Interviewer: The target is a DUF1877 domain-containing protein from Saccharibacillus, and its partner is an 86-residue helical minibinder.

The target sequence, possibly one domain of the protein, is: MSMLTEFRLIPIARLDELERRADPSREDGEFYSFLERNSEELTEYNGSGYIYSALLEYLIEQEIDLEESEYDELAVKLSQSKYAFCTILTVAHKREYLDKLSPANFDAEELGEYYNEFNGTTDDAEEAGADMSEALRVLHANLQRADSESVVLLLGV

The starting binder is: SEKERLYYAKRANRMIFGDIAIDKLLDELKRLYGSTPEEELKQRVKDWTREQYEKIKDKVPLSEDSLQLVAESMADFVVEYVRKNL

A model of the two together, with the target as the first chain:
């Protein structure tokens, strides 16, 4: 089954309760219903969710680290129990990186070659590059929603 | 530090679990489910996880304790996923 991704906007004030509901001693429904009630679903990427694993690493190699935040403990907890992976995007990421993440700053062919190297695949680099560019566009659009009171969850399902 | 350890554990988890190669592992585990004890399936996932980590270890340093925890958590998650999606 192909991996999917979703982006959700959630108030920072709700993160402690979200973490408590992620405790494995609790029913999964307590976590998912709380998340649904307290977050807004953002623009989704309609392709394979594996693309964000490659994209996030590419960006780190370009000195744009969206993985590191003050919420890494929560992100790890969600990654090991509720999702295949979780990245938490913050206003600090937005302030530092939003302009650098403009899709116009990236070469689609380079993105596609990186995707193939990361996955060990031989897909058409032009097609993979278009997919990586679209994933970047969605990431860039959704990062704009982070602010001093809310974070964006990028969730691999 | 603890913050650095969490960061690299999370990054390694994403790189390994978010690798499309996991789809072939999932197909293998689904075929073996019911004819192979779950602990053996978990060991297969742990071994697979360590194989994938070798590809990224120069970028994402983990202590052996952290790698073991990542592998154990991934094995538990993957085998439960397979069980629920037979």
């Amino acid at each position: 089954m192909s991996m999917l991704t979703e982006f959700r906007l959630i108030p920072i004030a709700r993160l402690d309760e979200l973490e408590r509901r992620a405790d494995p001693s609790r029913e999964d429904g307590e976590f998912y219903s709380f998340l649904e009630r307290n977050s807004e679903e953002l623009t989704e990427y309609n392709g394979s969710g594996y693309i964000y694993s490659a994209l996030l690493e590419y960006l780190i190699e370009q000195e744009i680290d969206l993985e590191e935040s003050e919420y890494d403990e929560l992100a790890v907890k969600l990654s090991q129990s509720k999702y295949a992976f979780c990245t938490i995007l913050t206003v600090a990421h937005k302030r530092e990186y939003l302009d650098k993440l403009s899709p116009a700053n990236f070469d689609a062919e380079e993105l596609g070659e990186y995707y193939n190297e990361f996955n060990g695949t031989t897909d058409d680099a032009e097609e993979a590059g278009a997919d990586m560019s679209e994933a970047l566009r969605v990431l860039h659009a959704n990062l704009q929603r982070a602010d001093s009171e809310s974070v964006v969850l990028l969730l691999g399902v | 530090s603890e913050k650095e350890r969490l960061y690299y554990a999370k990054r390694a988890n994403r790189m390994i679990f978010g690798d499309i190669a996991i789809d072939k592992l999932l197909d293998e585990l689904k075929r073996l489910y019911g004819s192979t004890p779950e602990e053996e399936l978990k060991q297969r996932v742990k071994d697979w996880t360590r194989e994938q980590y070798e590809k990224i270890k120069d970028k994402v340093p983990l202590s052996e304790d952290s790698l073991q925890l990542v592998a154990e958590s991934m094995a538990d998650f993957v085998v439960e996923y397979v069980r629920k999606n037979l």

What is the site like?

Designer: It is mostly helical and rich in acids, including the target's Glu57, Glu67 and Asp72. The target also offers a strand around Ala84 and nonpolar surface at Tyr50, Val76 and Phe118. All structures and binding outcomes here come from computation, not measurement.

Interviewer: Call the best binder so far the template. Does a mutant with aspartate in place of Ser73 hold the target more tightly?

Designer: Seemingly not; its predicted grip loosens greatly. Ser73, on the binder's fourth helix, rests against the target's Gln80. The mutant has no reliable placement, so I can only infer that a charge is costly at this close contact.

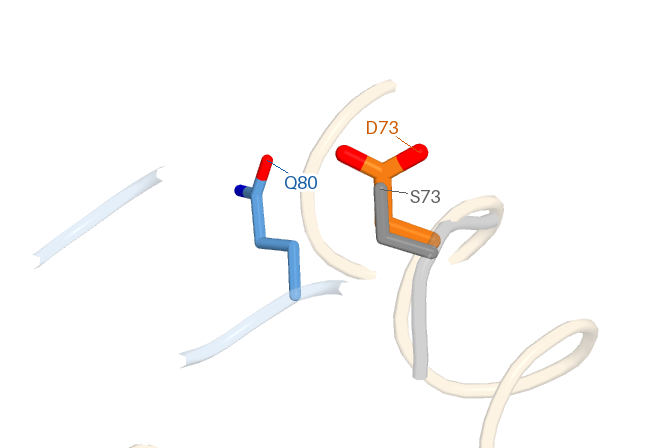
Aspartate in place of Ser73 near the target's Gln80, with the old side chain gray, the new one orange and target residues blue. In every panel, a dashed line is a polar contact in that particular model; some don't hold up in repeat predictions, and the text doesn't count them.

Interviewer: Is binding impaired by tryptophan in place of Lys10 and leucine in place of Ser73?

Designer: Yes, severely, the predictions say. Lys10, on the binder's first helix, forms salt bridges with the target's Glu67 and Asp72 and lies along its Ala75 and Val76. Tryptophan is uncharged and may be too broad there, but with no dependable complex I cannot divide the blame between the replacements.

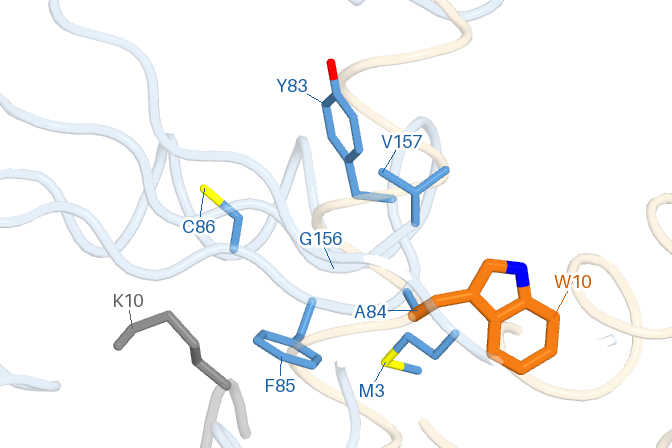
Tryptophan in place of Lys10, shown with the target's Met3, Tyr83, Ala84 and Phe85.

Interviewer: Should I worry about leucine in place of both Lys3 and Arg14?

Designer: Yes, binding is predicted to worsen sharply. On the binder's first helix, Lys3 pairs with the target's Glu68, while Arg14 bridges the target's Glu57 and Glu67, hydrogen bonds to its Ser53 and touches its Leu56 and Phe85. Leucine cannot supply those polar side-chain interactions, which may be why no convincing arrangement emerges.

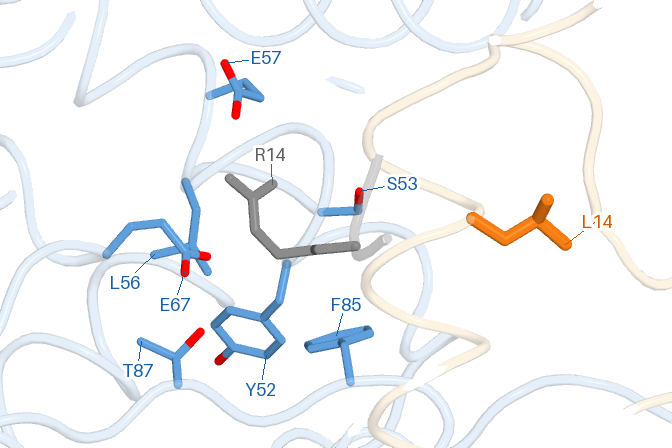
Leucine in place of Arg14, shown with the target's Ser53, Leu56, Glu57, Glu67 and Phe85.

Interviewer: With just glutamate in place of Arg14, would binding suffer?

Designer: Yes, predicted binding would suffer badly. The mutant's position is uncertain, but a negative charge where arginine meets the target's Glu57 and Glu67 would probably be repelled.

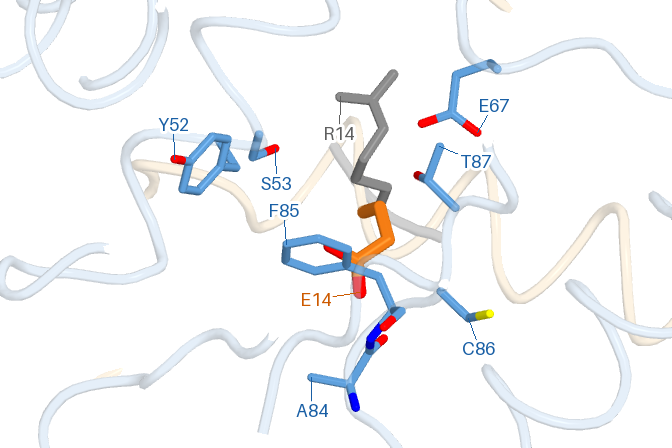
Glutamate in place of Arg14, shown with the target's Ser53, Glu67, Phe85 and Thr87.

Interviewer: Does histidine in place of Lys84 tighten the hold?

Designer: Seemingly not; the modelled grip stays similar. Lys84, near the end of the binder's fourth helix, only grazes the target's Asp28, and histidine finds no lasting partner. Little appears to be at stake there, and the template stays.

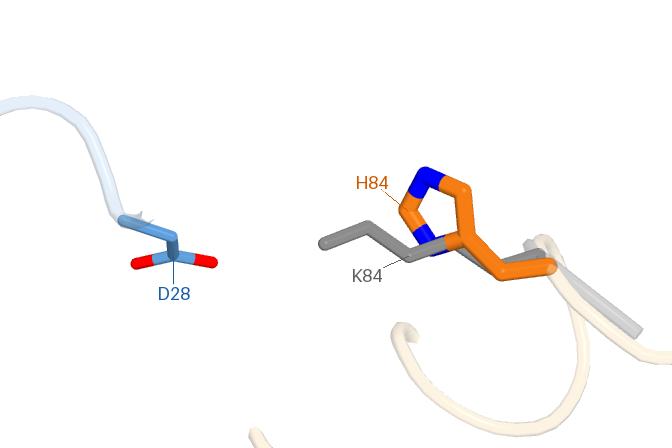
Histidine in place of Lys84, shown with the target's Asp28.

Interviewer: Is binding impaired by tyrosine in place of Asn13 and serine in place of Phe77?

Designer: Yes, it is predicted to be heavily impaired. The binder's Asn13 hydrogen bonds from the first helix to the backbone of the target's Ala84. Its Phe77, on the fourth helix, covers the target from Ser81 to Ala84, which little serine could hardly do. Both replacements alter contacts with the same stretch, and the mutant cannot be placed reliably.

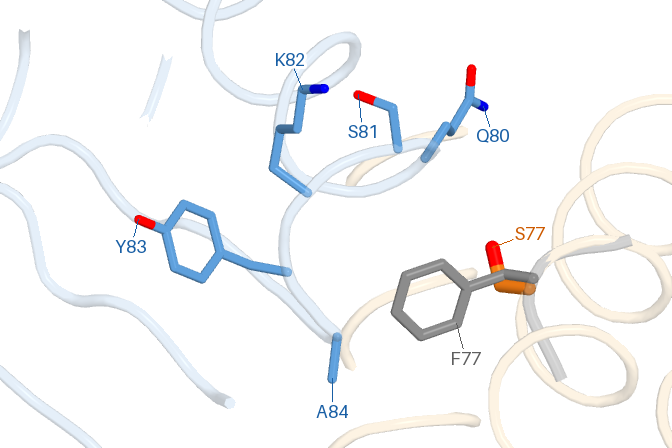
Serine in place of Phe77, shown with the target's Gln80 through Ala84.

Interviewer: Should I be concerned about tyrosine in place of Asn13 by itself?

Designer: Yes, expected binding is far worse, again without a trustworthy complex. So tyrosine alone is enough to do harm, perhaps because its ring crowds the target's strand around Ala84. The cost of serine at binder position 77 remains unknown.

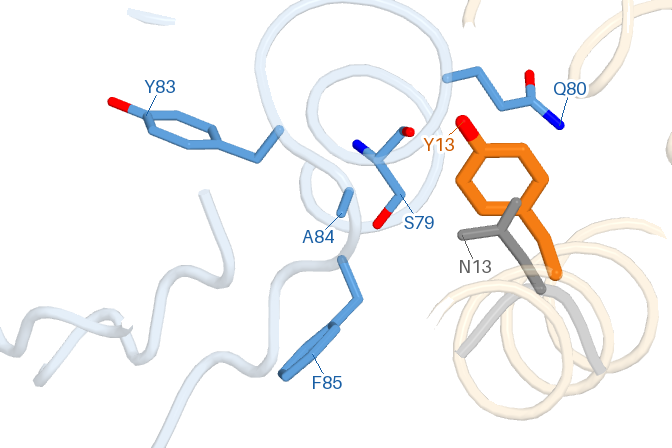
Tyrosine in place of Asn13, shown with the target's Ser79, Gln80, Tyr83 and Ala84.

Interviewer: With asparagine in place of Arg11 and leucine in place of Arg14, would binding suffer?

Designer: Yes, computed binding would fall steeply. The binder's Arg11, a helical turn from Arg14, pairs with the target's Glu57 and leans on its Ile60. No clear binding mode emerges, plausibly because Glu57 loses both arginines, though neither replacement is isolated.

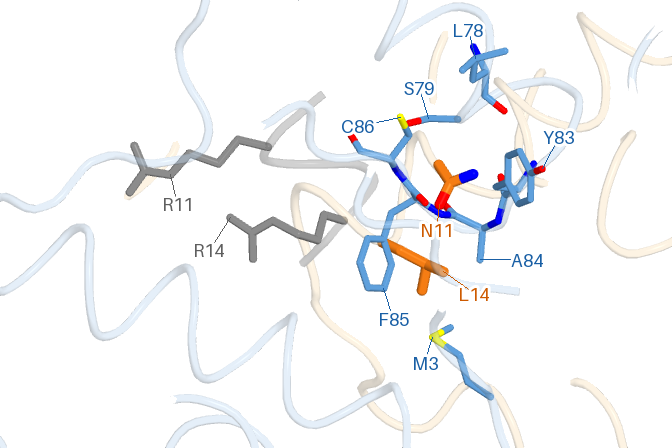
Asparagine in place of Arg11 and leucine in place of Arg14, shown with the target's Ser79, Tyr83, Ala84 and Phe85.

Interviewer: Does the mutant with lysine in place of Arg11 and asparagine in place of Met15 hold on more tightly?

Designer: Seemingly not; its predicted hold is far weaker. Met15, on the binder's first helix, lies against the target's Glu57 and Phe118. Asparagine is shorter and polar, while lysine keeps arginine's charge but changes its hydrogen bonding. Either could matter, and there is no dependable structure to consult.

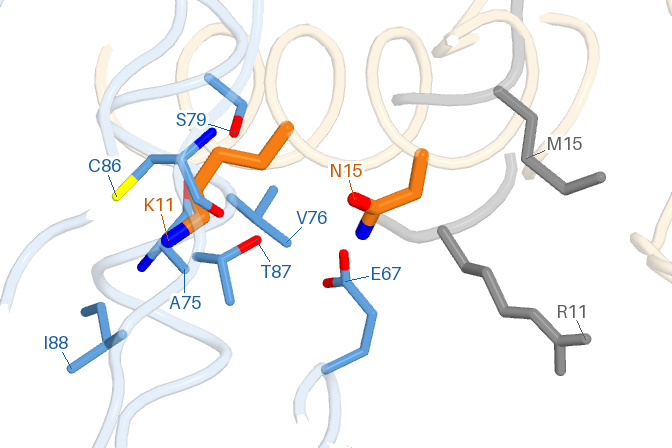
Lysine in place of Arg11 and asparagine in place of Met15, shown with the target's Glu67, Val76, Ser79 and Cys86.

Interviewer: Is binding impaired by glutamate in place of Ile20 and tyrosine in place of Phe77?

Designer: Yes, greatly, in the predictions. Ile20, on the binder's second helix, nestles against the target's Tyr50 and Asn119. Glutamate puts a charge into that contact, and tyrosine adds a hydroxyl that may lack room. With the mutant's placement unresolved, both are only possible causes.

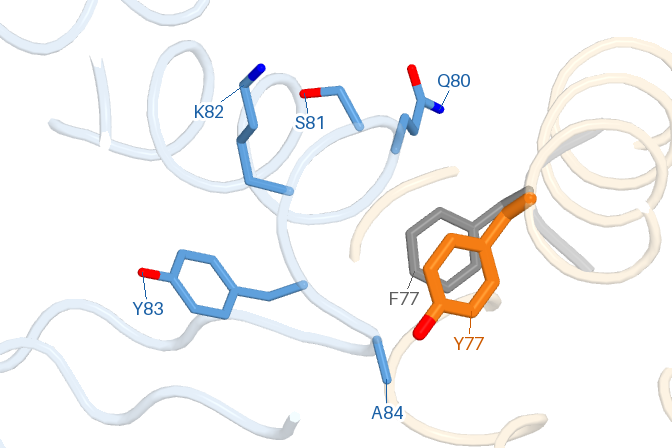
Tyrosine in place of Phe77, shown with the target's Gln80 through Ala84.

Interviewer: Is tyrosine in place of Lys10 anything to worry about?

Designer: Yes, binding is predicted to be much worse. No credible complex forms in the model. Tyrosine gives up the salt bridges to the target's Glu67 and Asp72 and, like tryptophan, may bring a ring that does not fit.

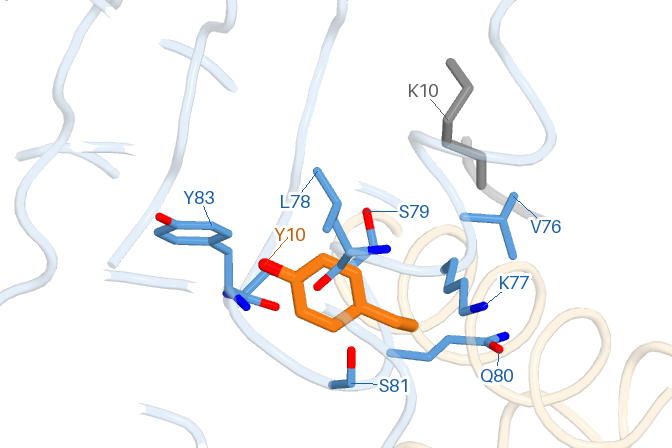
Tyrosine in place of Lys10, shown with the target's Val76, Ser79, Gln80 and Ala84.

Interviewer: With lysine in place of Tyr7 and proline in place of Ile20, would binding suffer?

Designer: Yes, modelled binding would suffer, though less drastically. Tyr7, on the binder's first helix, hydrogen bonds to the target's Asp65 and lies over its Glu67 and Glu68. Lysine makes no stable contact despite those acids, and the binder's Lys10 loses its bridge to Glu67. Proline still touches the target's Tyr50 and Asn119, so I suspect the lost tyrosine, without proof.

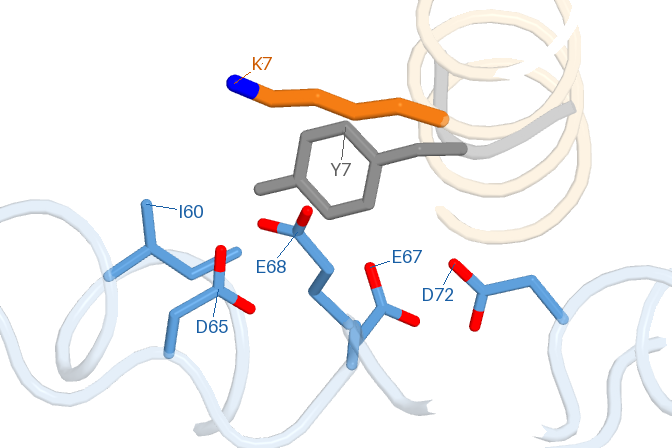
Lysine in place of Tyr7, shown with the target's Asp65, Glu67 and Glu68.

Interviewer: Do glutamine in place of Arg14 and leucine in place of Asp19 give a tighter hold?

Designer: Seemingly not; the computed grip is about the same, so the starting binder remains the template. Glutamine loses arginine's salt bridges but stays against the target's Ser53 and Phe85 and hydrogen bonds to its Glu67 and Thr87. In the loop after the binder's first helix, Asp19 hardly reaches the target, whereas leucine meets the target's Phe118. A neutral hydrogen bond donor may suffice at position 14, or the leucine may offset a loss.

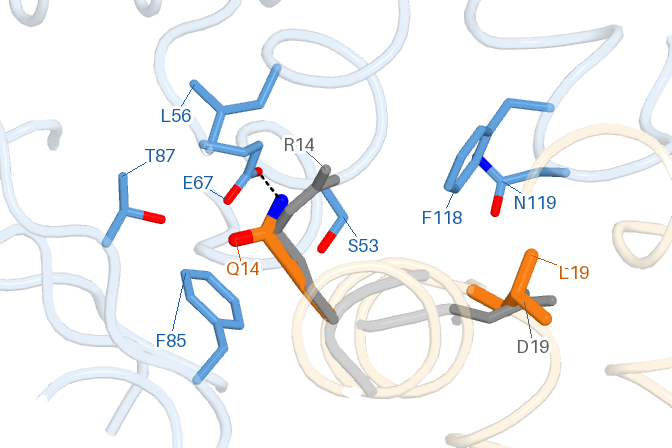
Glutamine in place of Arg14 and leucine in place of Asp19, shown with the target's Ser53, Glu67, Thr87 and Phe118.

Interviewer: Is binding impaired by leucine in place of Ala9 and glutamate in place of Leu69?

Designer: Not at all; predicted binding is enhanced, and this mutant becomes the template. Neither old residue has a consistent target contact. Leucine now reaches from the first helix to the target's Val76, and glutamate hydrogen bonds from the fourth helix to its Gln80. The binder's Leu26 also meets the target's Met1. The interface seems to widen, though I cannot credit either replacement alone.

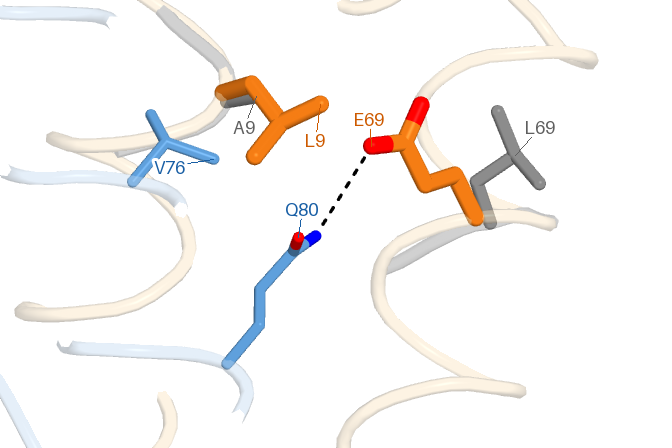
Leucine in place of Ala9 and glutamate in place of Leu69, shown with the target's Val76 and Gln80.

Interviewer: Should I worry about asparagine in place of Asp19?

Designer: No, it is expected to enhance binding, and it joins the template. Aspartate only brushes the target's Tyr50 and Asn119, while asparagine hydrogen bonds to the backbone of the target's Phe118 and rests on Asn119. The likely reason is that an amide can donate a hydrogen bond, which a similarly sized carboxylate cannot. The binder's Gly18 and Ile20 also gain backbone hydrogen bonds to the target's Ser53 and Asn119 respectively, although Arg11 and Arg14 of the binder lose some packing against the target's Glu57.

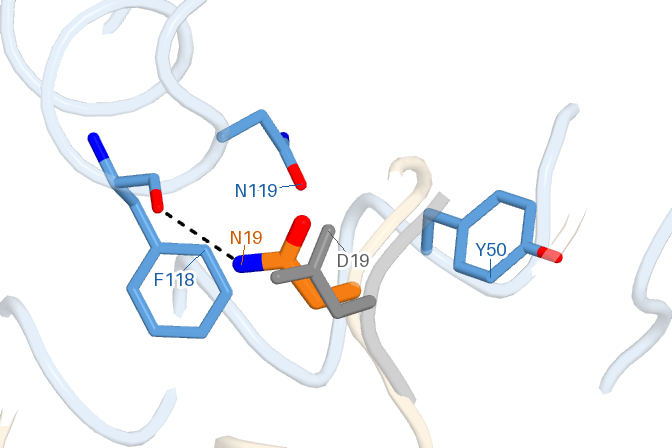
Asparagine in place of Asp19, shown with the target's Tyr50, Phe118 and Asn119.

Interviewer: With methionine in place of Phe17 and valine in place of Leu26, would binding suffer?

Designer: No, predicted binding would actually improve, so both enter the template. Each keeps its predecessor's partner: methionine, on the first helix, touches the target's Ala84, and valine, on the second, its Met1. Elsewhere the binder's Ile22 reaches that Met1, and its Tyr81 hydrogen bonds to the backbone of the target's Ser2. The binder's Phe77 trades the target's Ser81 and Lys82 for Ala84. Slimmer side chains may let the surfaces settle together, though their own contacts do not explain the gain.

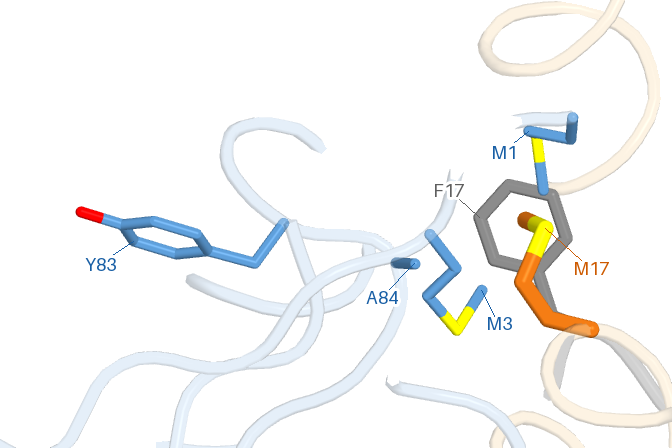
Methionine in place of Phe17, shown with the target's Met1, Met3, Tyr83 and Ala84.

Interviewer: Does the mutant with threonine in place of Lys10 and isoleucine in place of Asn13 hold on more tightly?

Designer: Seemingly not; its modelled grip stays similar, and the template is unchanged. Threonine loses lysine's salt bridges and only skims the target. Isoleucine exchanges the hydrogen bond to the target's Ala84 for contact with its Ser79. The binder's Lys3 and Leu6 pick up the target's Asp72, perhaps compensating. This suggests that the aromatic replacements at positions 10 and 13 suffer more from bulk than from lost polar contacts.

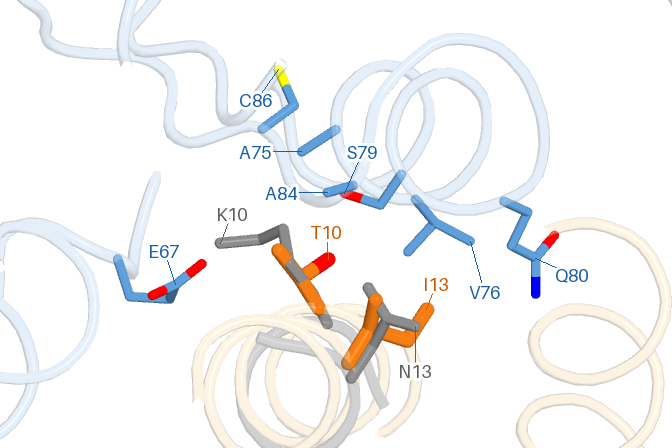
Threonine in place of Lys10 and isoleucine in place of Asn13, shown with the target's Glu67, Val76, Ser79 and Ala84.

Interviewer: Which design comes out best overall?

Designer: The binder carrying Leu9, Met17, Asn19, Val26 and Glu69. It is predicted to bind far better than the starting one, with a confidently modelled interface.

Its sequence is: SEKERLYYLKRANRMIMGNIAIDKLVDELKRLYGSTPEEELKQRVKDWTREQYEKIKDKVPLSEDSLQEVAESMADFVVEYVRKNL

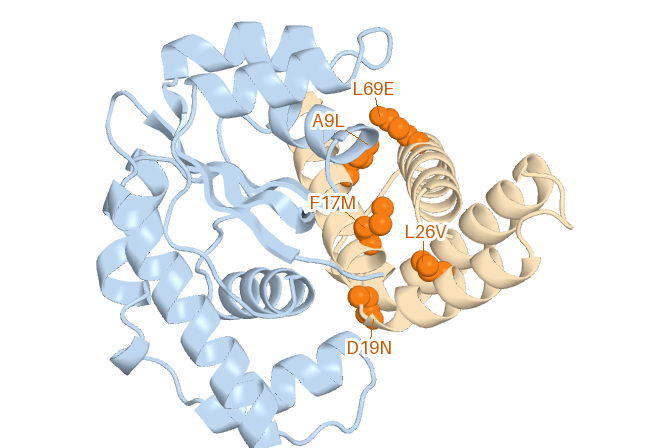
The whole final complex, with the target pale blue, the binder pale orange and side chains that differ from the start as orange spheres.

Interviewer: What does this target want from a binder?

Designer: The predictions favor a first helix that meets the target's acids with Tyr7, Lys10, Arg11 and Arg14, and its Phe118 with Met15. Binder position 14 seems to want a long hydrogen bond donor: arginine, or glutamine when accompanied by Leu19. Positions 10 and 13 accept lysine and asparagine, or threonine and isoleucine together.

Around that core, they favor nonpolar binder residues at 9, 17, 20, 26 and 77, a neutral amide at 19 for the target's backbone, and, alongside Leu9, glutamate at 69 facing the target's Gln80.

They disfavor acids at binder positions 14 and 73 and large aromatic rings at 10 and 13. Leucine at 14, lysine at 7, asparagine at 15, glutamate at 20 and replacements of Arg11 or Phe77 also look risky, though that evidence comes only from paired replacements.